A tryptophan set in a helix, next to a leucine and a tyrosine, was the most distinctive residue of this site on a peptidoglycan binding-like domain-containing protein from Streptomyces. The binder was a nanobody, numbered here sequentially along its chain. All structures and effects on binding were computed, and none was tested by experiment.

Target sequence: MDPDGAGTLREGATGPEVTELQQRLLRIPDVYRDGATSGSYDPTLTAAVARFQLWYGIRGDETGVYGNDTRAALESRTAPVSG

Starting nanobody: QVQLVESGGGLVQAGGSLRLSCAASGNISDINLMGWYRQTPGSQRELVATIAVIGGRFAGNTNYVDSVKGRFTISGDNAKNTVYLQMSSLKPEDTAVYYCNLRSLDLRILRVYDYWGQGTQVTVSS

This is the structural model for those sequences.
């Protein structure tokens, strides 16, 4: 459920959006070291999102939660972003 | 429990250079980001530069705000837990209070702790 926005993912979420998050995080150095593309947002993924947020200076989302600020930063680093 | 000790600020003429230092002490987690922010009166604190700390070592992953790229360099000394900001080709618009920052991630409770230095004034005269 998403008081956090339509694209927000957190521990317990499942589905193709989680798989895409996992695939993108695997492209970022050192944040998702033992990661899988399981489609399940488990504690390992939570930790990886938290590491990404820390090292890339993301302050606008809850730690470990893939919210709007975190998504924007990750997508810009793993795919072209149109202005 | 973490202490940051800054040094190196001062007054310099435009075109000049300064090196800021920030030594970190205390119980530091393995998952950190260190760096520098700056603030002018009436403005929000602005990121200047960061360097990642992975496994207790400066990893070389650095980021800079566009306005300082090519002029400022952030680096670290693992033996001293010290981060440096080498500032060159300084401009009057670089005048600000510069703060050392350490962001530490505690994975047990999913919390980021921010630690800040006292700030050091950099004044660039025209």
């Amino acid at each position: 459920m998403d008081p956090d926005g339509a694209g927000t993912l957190r521990e317990g979420a499942t589905g193709p959006e989680v798989t895409e998050l996992q695939q993108r995080l695997l492209r970022i150095p050192d944040v998702y070291r033992d990661g899988a593309t399981s489609g399940s947002y488990d504690p390992t993924l939570t930790a990886a999102v938290a590491r990404f947020q820390l090292w890339y200076g993301i302050r606008g989302d809850e730690t470990g939660v893939y919210g709007n600020d975190t998504r924007a930063a990750l997508e810009s680093r793993t795919a072209p972003v149109s202005g | 429990q973490v202490q940051l000790v800054e040094s190196g600020g001062g007054l310099v003429q435009a075109g000049g250079s300064l090196r800021l230092s920030c030594a970190a002490s205390g119980n530091i987690s393995d998952i950190n980001l260190m760096g520098w922010y700056r603030q002018t009166p009436g403005s929000q604190r602005e990121l200047v530069a960061t360097i990642a700390v992975i496994g207790g070592r400066f990893a070389g992953n650095t980021n800079y705000v566009d306005s300082v790229k090519g002029r400022f360099t952030i680096s670290g000394d693992n033996a001293k837990n010290t981060v440096y900001l080498q500032m060159s080709s300084l401009k009057p618009e670089d005048t600000a209070v510069y703060y050392c920052n350490l962001r530490s991630l505690d994975l047990r409770i999913l919390r980021v702790y921010d630690y800040w230095g006292q700030g050091t004034q950099v004044t660039v005269s025209s």

In the starting model, the target's W55 touched the binder's I31 and L33 in CDR1 and A52 and I54 in CDR2, and shared a backbone hydrogen bond with N32. From CDR3, L105, L107, L110 and V112 lay along the target's helical residues T46, A47, A50, R51 and L54. The target's loop residue R59 met the binder's Y37, R103 and D114. Each variant was built on and compared with the working design, the best so far. All edits refer to the binder.

## Variant 1

With N32Y/L33I/L105F, the binder was expected to bind far less tightly. L33 had rested against the target's L54 and W55, beside the N32 hydrogen bond, and L105 against A50, R51 and L54. The variant could not be placed with confidence. Two new rings and a shifted branch may have crowded the interface, but their effects could not be separated.

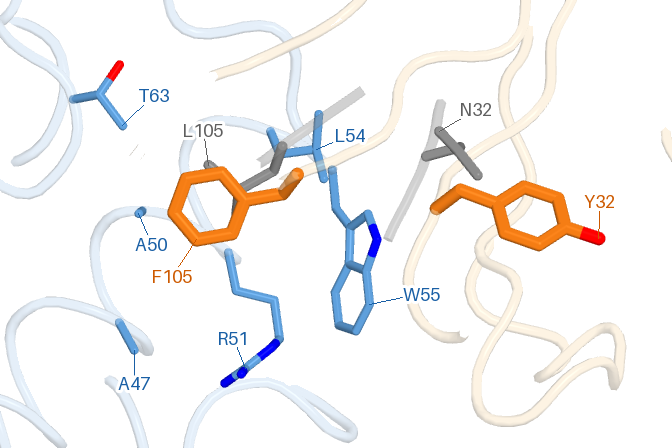
L105F and N32Y near the target's A50, R51, L54 and W55, with old side chains gray, new ones orange and target residues blue. These views use one predicted model apiece and draw its polar contacts as dashes; the text goes by what most predictions agree on, which may be fewer bonds.

## Variant 2

For I31L/R103E, the interface was predicted to bind worse. Glutamate replaced a like-charge approach to the target's R59 with a salt bridge and also touched the target's L54. However, L31 only grazed W55, where isoleucine had sat firmly, and the binder's L105 lost the target's R51. The lost packing may have outweighed the better charge pairing.

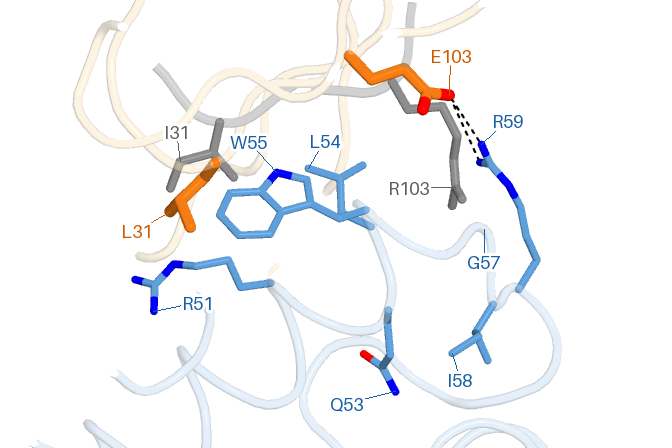
R103E and I31L beside the target's R51, L54, W55 and R59.

## Variant 3

The CDR3 edits L105Y/L110Q greatly weakened predicted binding, and no reliable pose emerged. The leucines had covered the target's A50, R51, L54 and T46. Both replacements brought polar groups, which are costly to bury without a partner, and tyrosine added bulk as well.

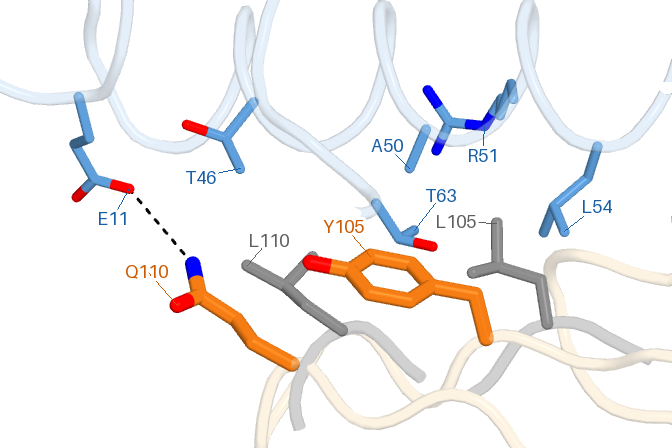
L105Y and L110Q with the target's T46, A50, R51 and L54.

## Variant 4

With S104G/L107F, the binder was expected to bind much more weakly. S104 had only brushed the target's L54, while L107 lay against A47. The model did not settle on a pose. Glycine could have loosened CDR3, or the ring could have fitted poorly against the alanine.

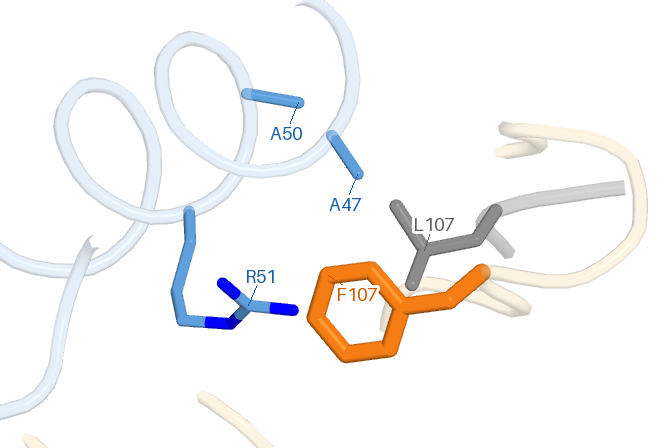
L107F beside the target's A47, A50 and R51.

## Variant 5

For I31L/L33I/L107F, predicted binding was far worse, with no dependable placement. I31 and L33 had both met the target's W55, and L107 its A47. All three side chains stayed hydrophobic, which suggested that shape mattered here as well as nonpolar character.

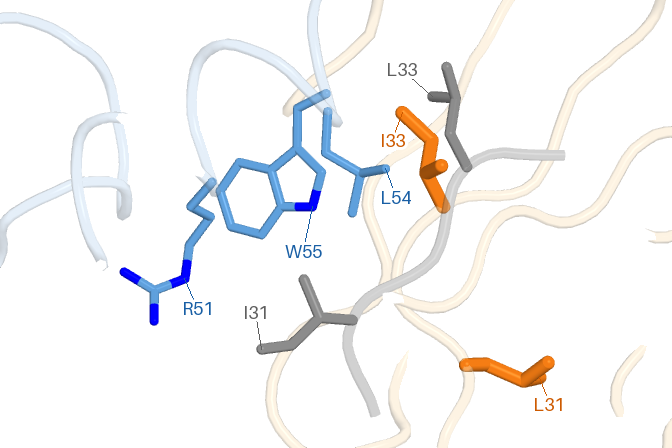
L33I and I31L near the target's R51, L54 and W55.

## Variant 6

L33E/R103K, in CDR1 and CDR3, sharply weakened predicted binding and left the pose uncertain. Lysine kept a positive charge where arginine had neighbored the target's R59. Glutamate put a carboxylate where leucine had met the target's L54 and W55, and on chemical grounds it was the likelier culprit.

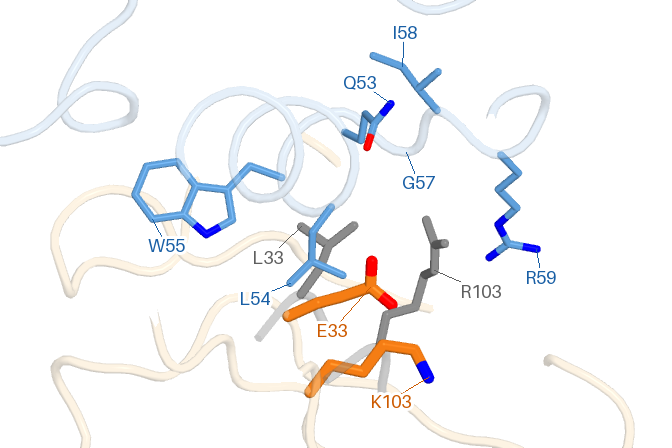
R103K and L33E with the target's L54, W55 and R59.

## Variant 7

With L33Q/I54V/R103W, the binder was expected to bind far less tightly. The edits made one partner of the target's W55 polar, shortened another that had also reached D30, and replaced the arginine beside R59 with a bulky indole. No trustworthy pose remained to show which mattered most.

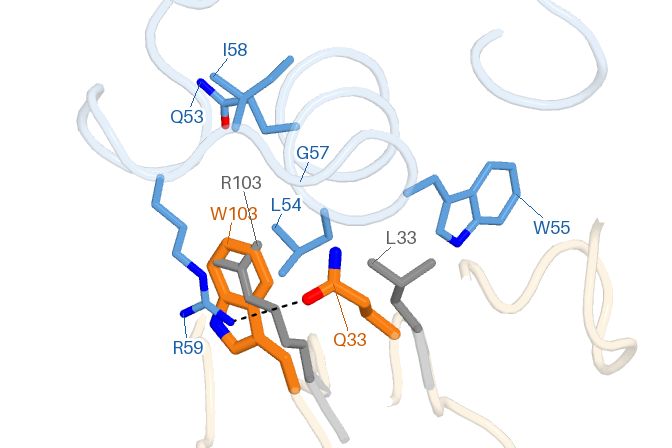
R103W and L33Q near the target's L54, W55 and R59.

## Variant 8

For N32M/N101V, the modeled interface bound worse. M32 kept the backbone hydrogen bond to the target's W55 and added packing with R51 and L54, while V101 gave up a faint contact with R59. The binder's N63 also gained the target's Y56 and R77. Against that, the binder's I31 lost W55 and its L105 lost R51, as in variant 2, so the new contacts may have displaced more useful ones.

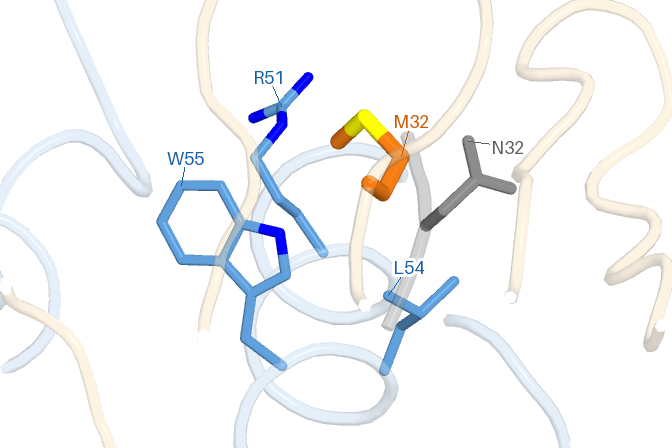
N32M beside the target's R51, L54 and W55.

## Variant 9

V53R/I54L/I109V, in CDR2 and CDR3, strengthened predicted binding, and this became the working design. The binder's new L54 stayed against the target's W55 but no longer met D30. R53 skimmed W55 as valine had, and position 109 still had no steady contact.

Elsewhere, the binder's I31 gained the target's R51, while L105 lost the target's L54. CDR1 and CDR2 may have seated better around the tryptophan, though no single edit could be credited.

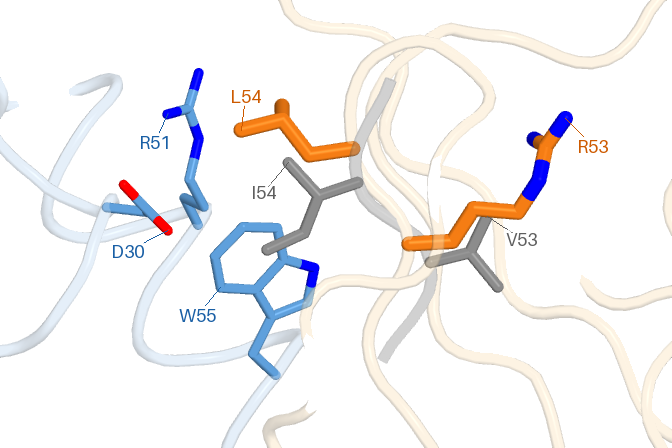
I54L and V53R with the target's D30, R51 and W55.

## Variant 10

With A52P/L105F/L107N, the binder was expected to bind far less tightly than the new working design. A52 had touched the target's W55, L105 its A50 and R51, and L107 its A47. The variant found no convincing pose. Proline constrained CDR2 while CDR3 took on a ring and a polar amide, and any of these could have contributed.

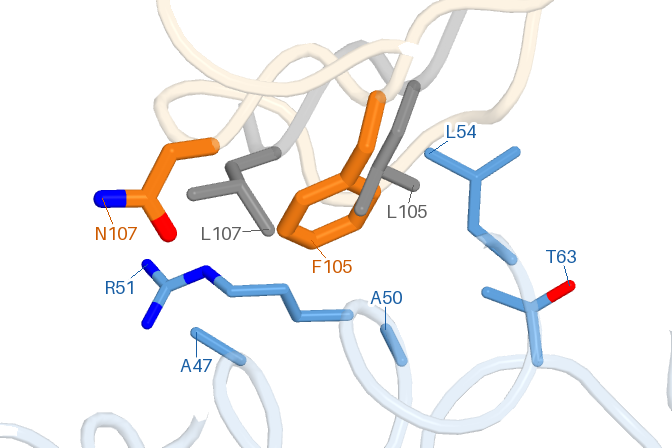
L105F and L107N near the target's A47, A50 and R51.

## Variant 11

For L33W/R103E, predicted binding was much worse and the placement unreliable. R103 had been lying against the target's L54 and R59, and L33 against the target's L54 and W55. Since R103E had allowed a pose in variant 2, suspicion fell more on the large indole at 33, although the background had changed.

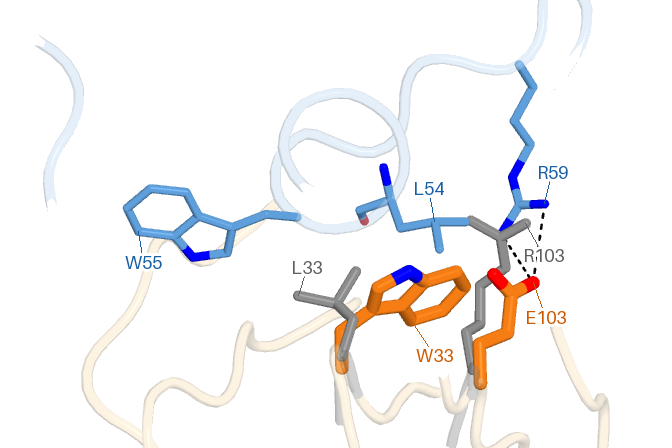
L33W and R103E beside the target's L54, W55 and R59.

## Variant 12

A52P/D114E, in CDR2 and CDR3, strengthened predicted binding and was carried forward. Proline lay against the target's W55, as alanine had. D114 had already lost its starting salt bridge to R59, and glutamate made no steady contact either.

The contacts did not explain the gain. Proline may have stiffened CDR2 or offered the indole more nonpolar surface, but it was never tested alone. The result did suggest that the CDR3 edits had caused the loss in variant 10.

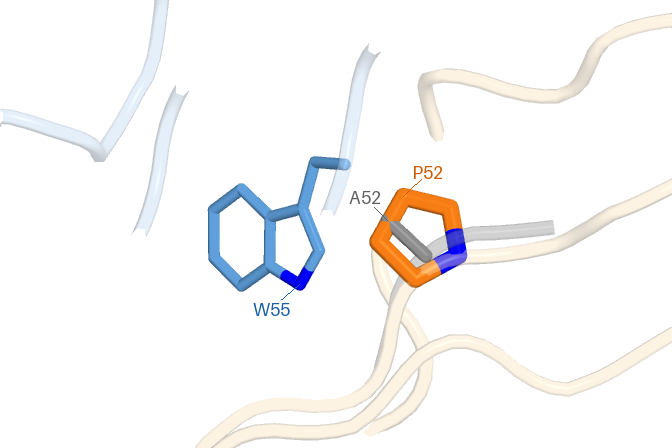
A52P next to the target's W55.

## Variant 13

With L33F/L107Y, the binder was expected to bind much less tightly than the updated working design. Aromatic rings replaced the leucine against the target's L54 and W55 and the one against A47. No clear pose formed, perhaps because flat, rigid rings could not follow the surfaces the leucines had fitted.

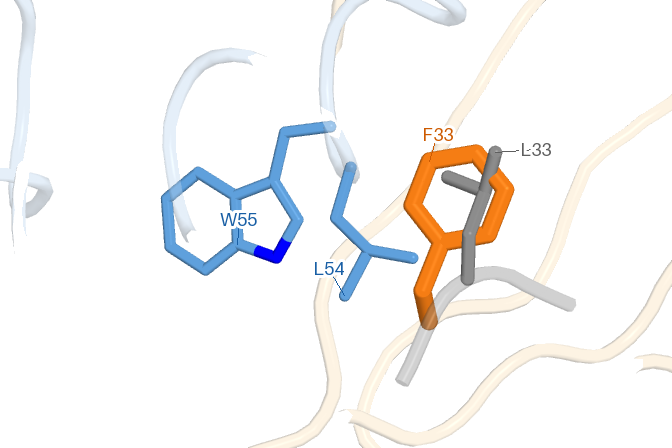
L33F beside the target's L54 and W55.

## Variant 14

For I31L/L33F/R103Q, the interface was predicted to bind far worse, and its geometry was unresolved. I31 had bridged the target's R51 and W55, while R103 by now touched only the target's L54, leaving glutamine little repulsion to relieve. L33F, shared with the previous variant, was a plausible cause.

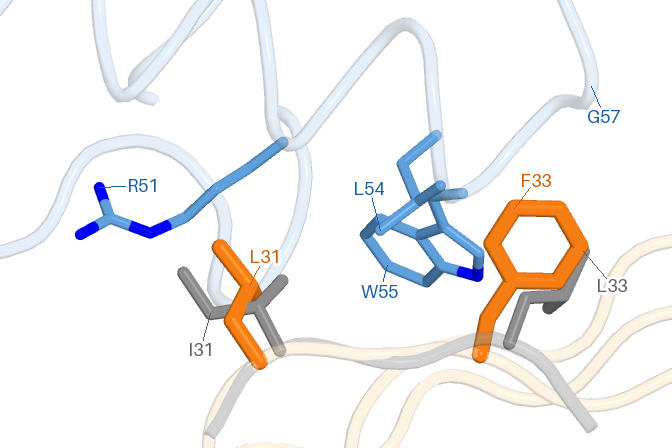
L33F and I31L with the target's R51, L54 and W55.

## Variant 15

L33P/L105I/L110I, in CDR1 and CDR3, greatly weakened predicted binding, with no credible pose. L33 had met the target's L54 and W55, L105 its A50, and L110 its T46 and T63. Proline shortens the reach and restricts the backbone, while isoleucine branches closer to the backbone than leucine, so each could have spoiled the fit.

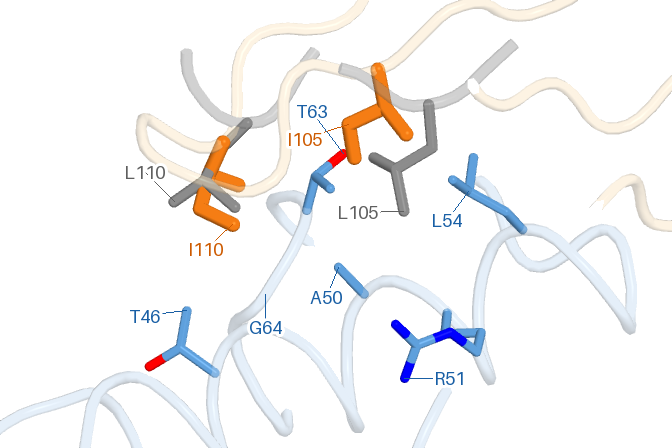
L110I and L105I near the target's T46, A50 and T63.

## Variant 16

With I31V/G55N, the binder was expected to bind about as tightly, and the working design stood. V31 kept both of isoleucine's partners, the target's R51 and W55, and the binder's position 55 remained without steady contact. A hydrogen bond from the binder's N61 to the target's Y56 disappeared at no evident net cost. Valine shares isoleucine's beta branch, which may explain why it held on where leucine had slipped.

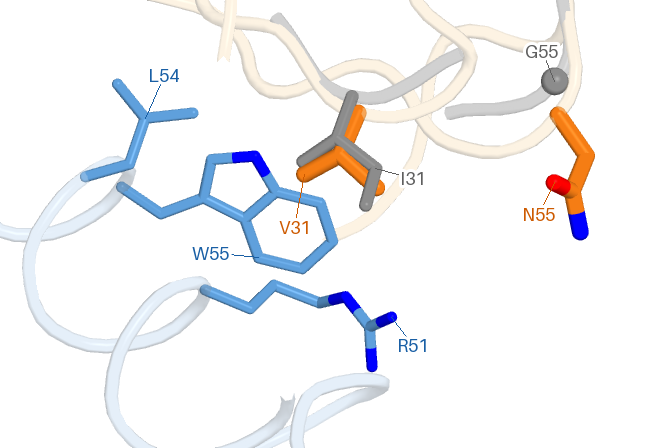
I31V and G55N beside the target's R51, L54 and W55.

## Variant 17

For L54Y/V112Y, predicted binding was far worse, although a pose was retained. The binder's Y54 still lay against the target's W55. Y112, however, lost valine's contact with the target's L54 and only grazed T63. That pointed to the tyrosine at 112 being too large for its place, without clearing the other edit.

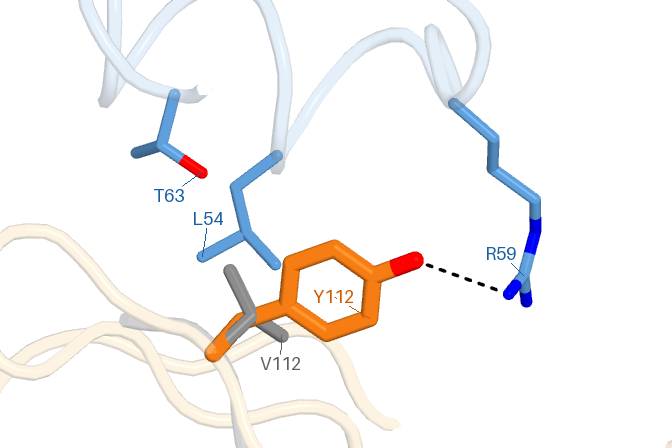
V112Y with the target's L54, R59 and T63.

## Variant 18

P52L/L107V/L110N, in CDR2 and CDR3, severely weakened predicted binding, and the binder could not be placed reliably. The edits enlarged a partner of the target's W55, shortened the side chain against A47, and made the one against T46 and T63 polar. Any hydrogen bonds asparagine might offer the threonines apparently did not compensate.

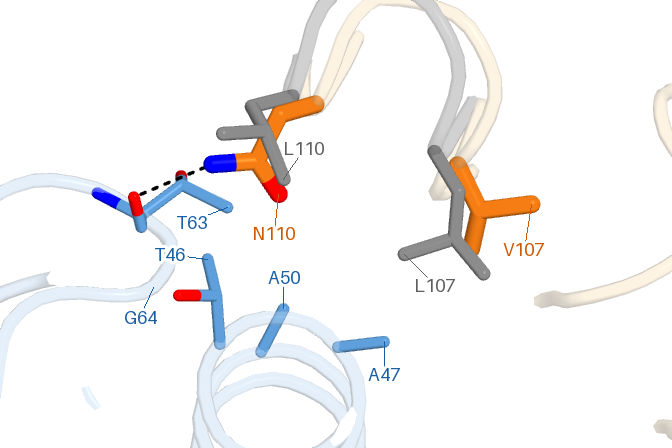
L110N and L107V near the target's T46, A47 and T63.

## Variant 19

With L33V/P52I, the binder was expected to bind far less tightly. V33 still touched the target's L54 but no longer reached W55, while I52 kept contact with that ring. The hydrogen bonds from the binder's N32 to W55 and from N61 to Y56 were both lost. A shorter side chain at 33 and a bulkier one at 52 may have shifted the binder around the tryptophan.

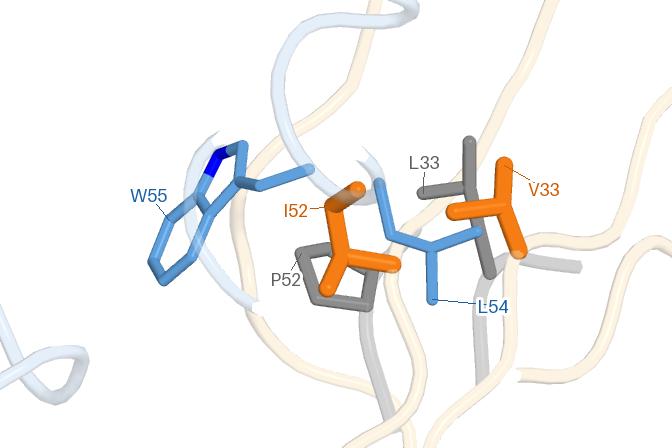
L33V and P52I beside the target's L54 and W55.

## What the predictions favor

The best design was variant 12, carrying A52P/V53R/I54L/I109V/D114E. It was predicted to bind far better than the start, with moderate confidence in the modeled interface.

Final nanobody: QVQLVESGGGLVQAGGSLRLSCAASGNISDINLMGWYRQTPGSQRELVATIPRLGGRFAGNTNYVDSVKGRFTISGDNAKNTVYLQMSSLKPEDTAVYYCNLRSLDLRVLRVYEYWGQGTQVTVSS

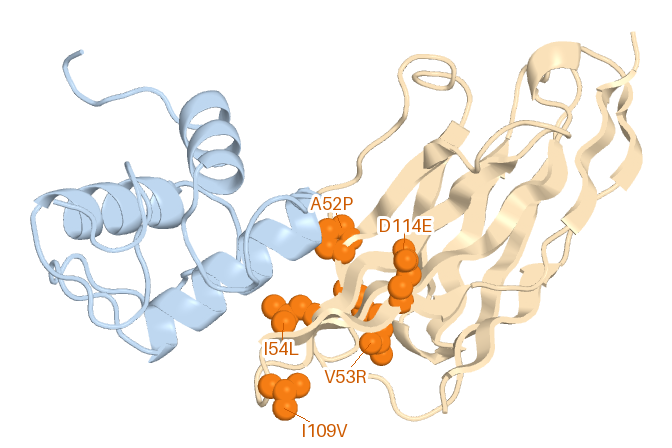
The final complex, with the target pale blue, the binder pale orange and side chains that differ from the start as orange spheres.

The predictions favored enclosing the target's W55 with compact nonpolar side chains: isoleucine or valine at the binder's 31, leucine at 33, proline at 52 and leucine at 54, with the backbone hydrogen bond at 32 intact. Along the target's helix they favored L105 against A50, L107 against A47, L110 against T46 and T63, and V112 against the target's L54. Every variant that replaced the binder's L33, L105, L107 or L110 was predicted to bind far worse, although each carried other edits too.

Charge pairing with the target's R59 appeared dispensable, since the final design had none and its R103 simply leaned on the target's L54. The changes to avoid were aromatic, polar or differently branched replacements for those four leucines, bulky side chains at 52 or 112, and new contacts gained at the expense of packing around the tryptophan.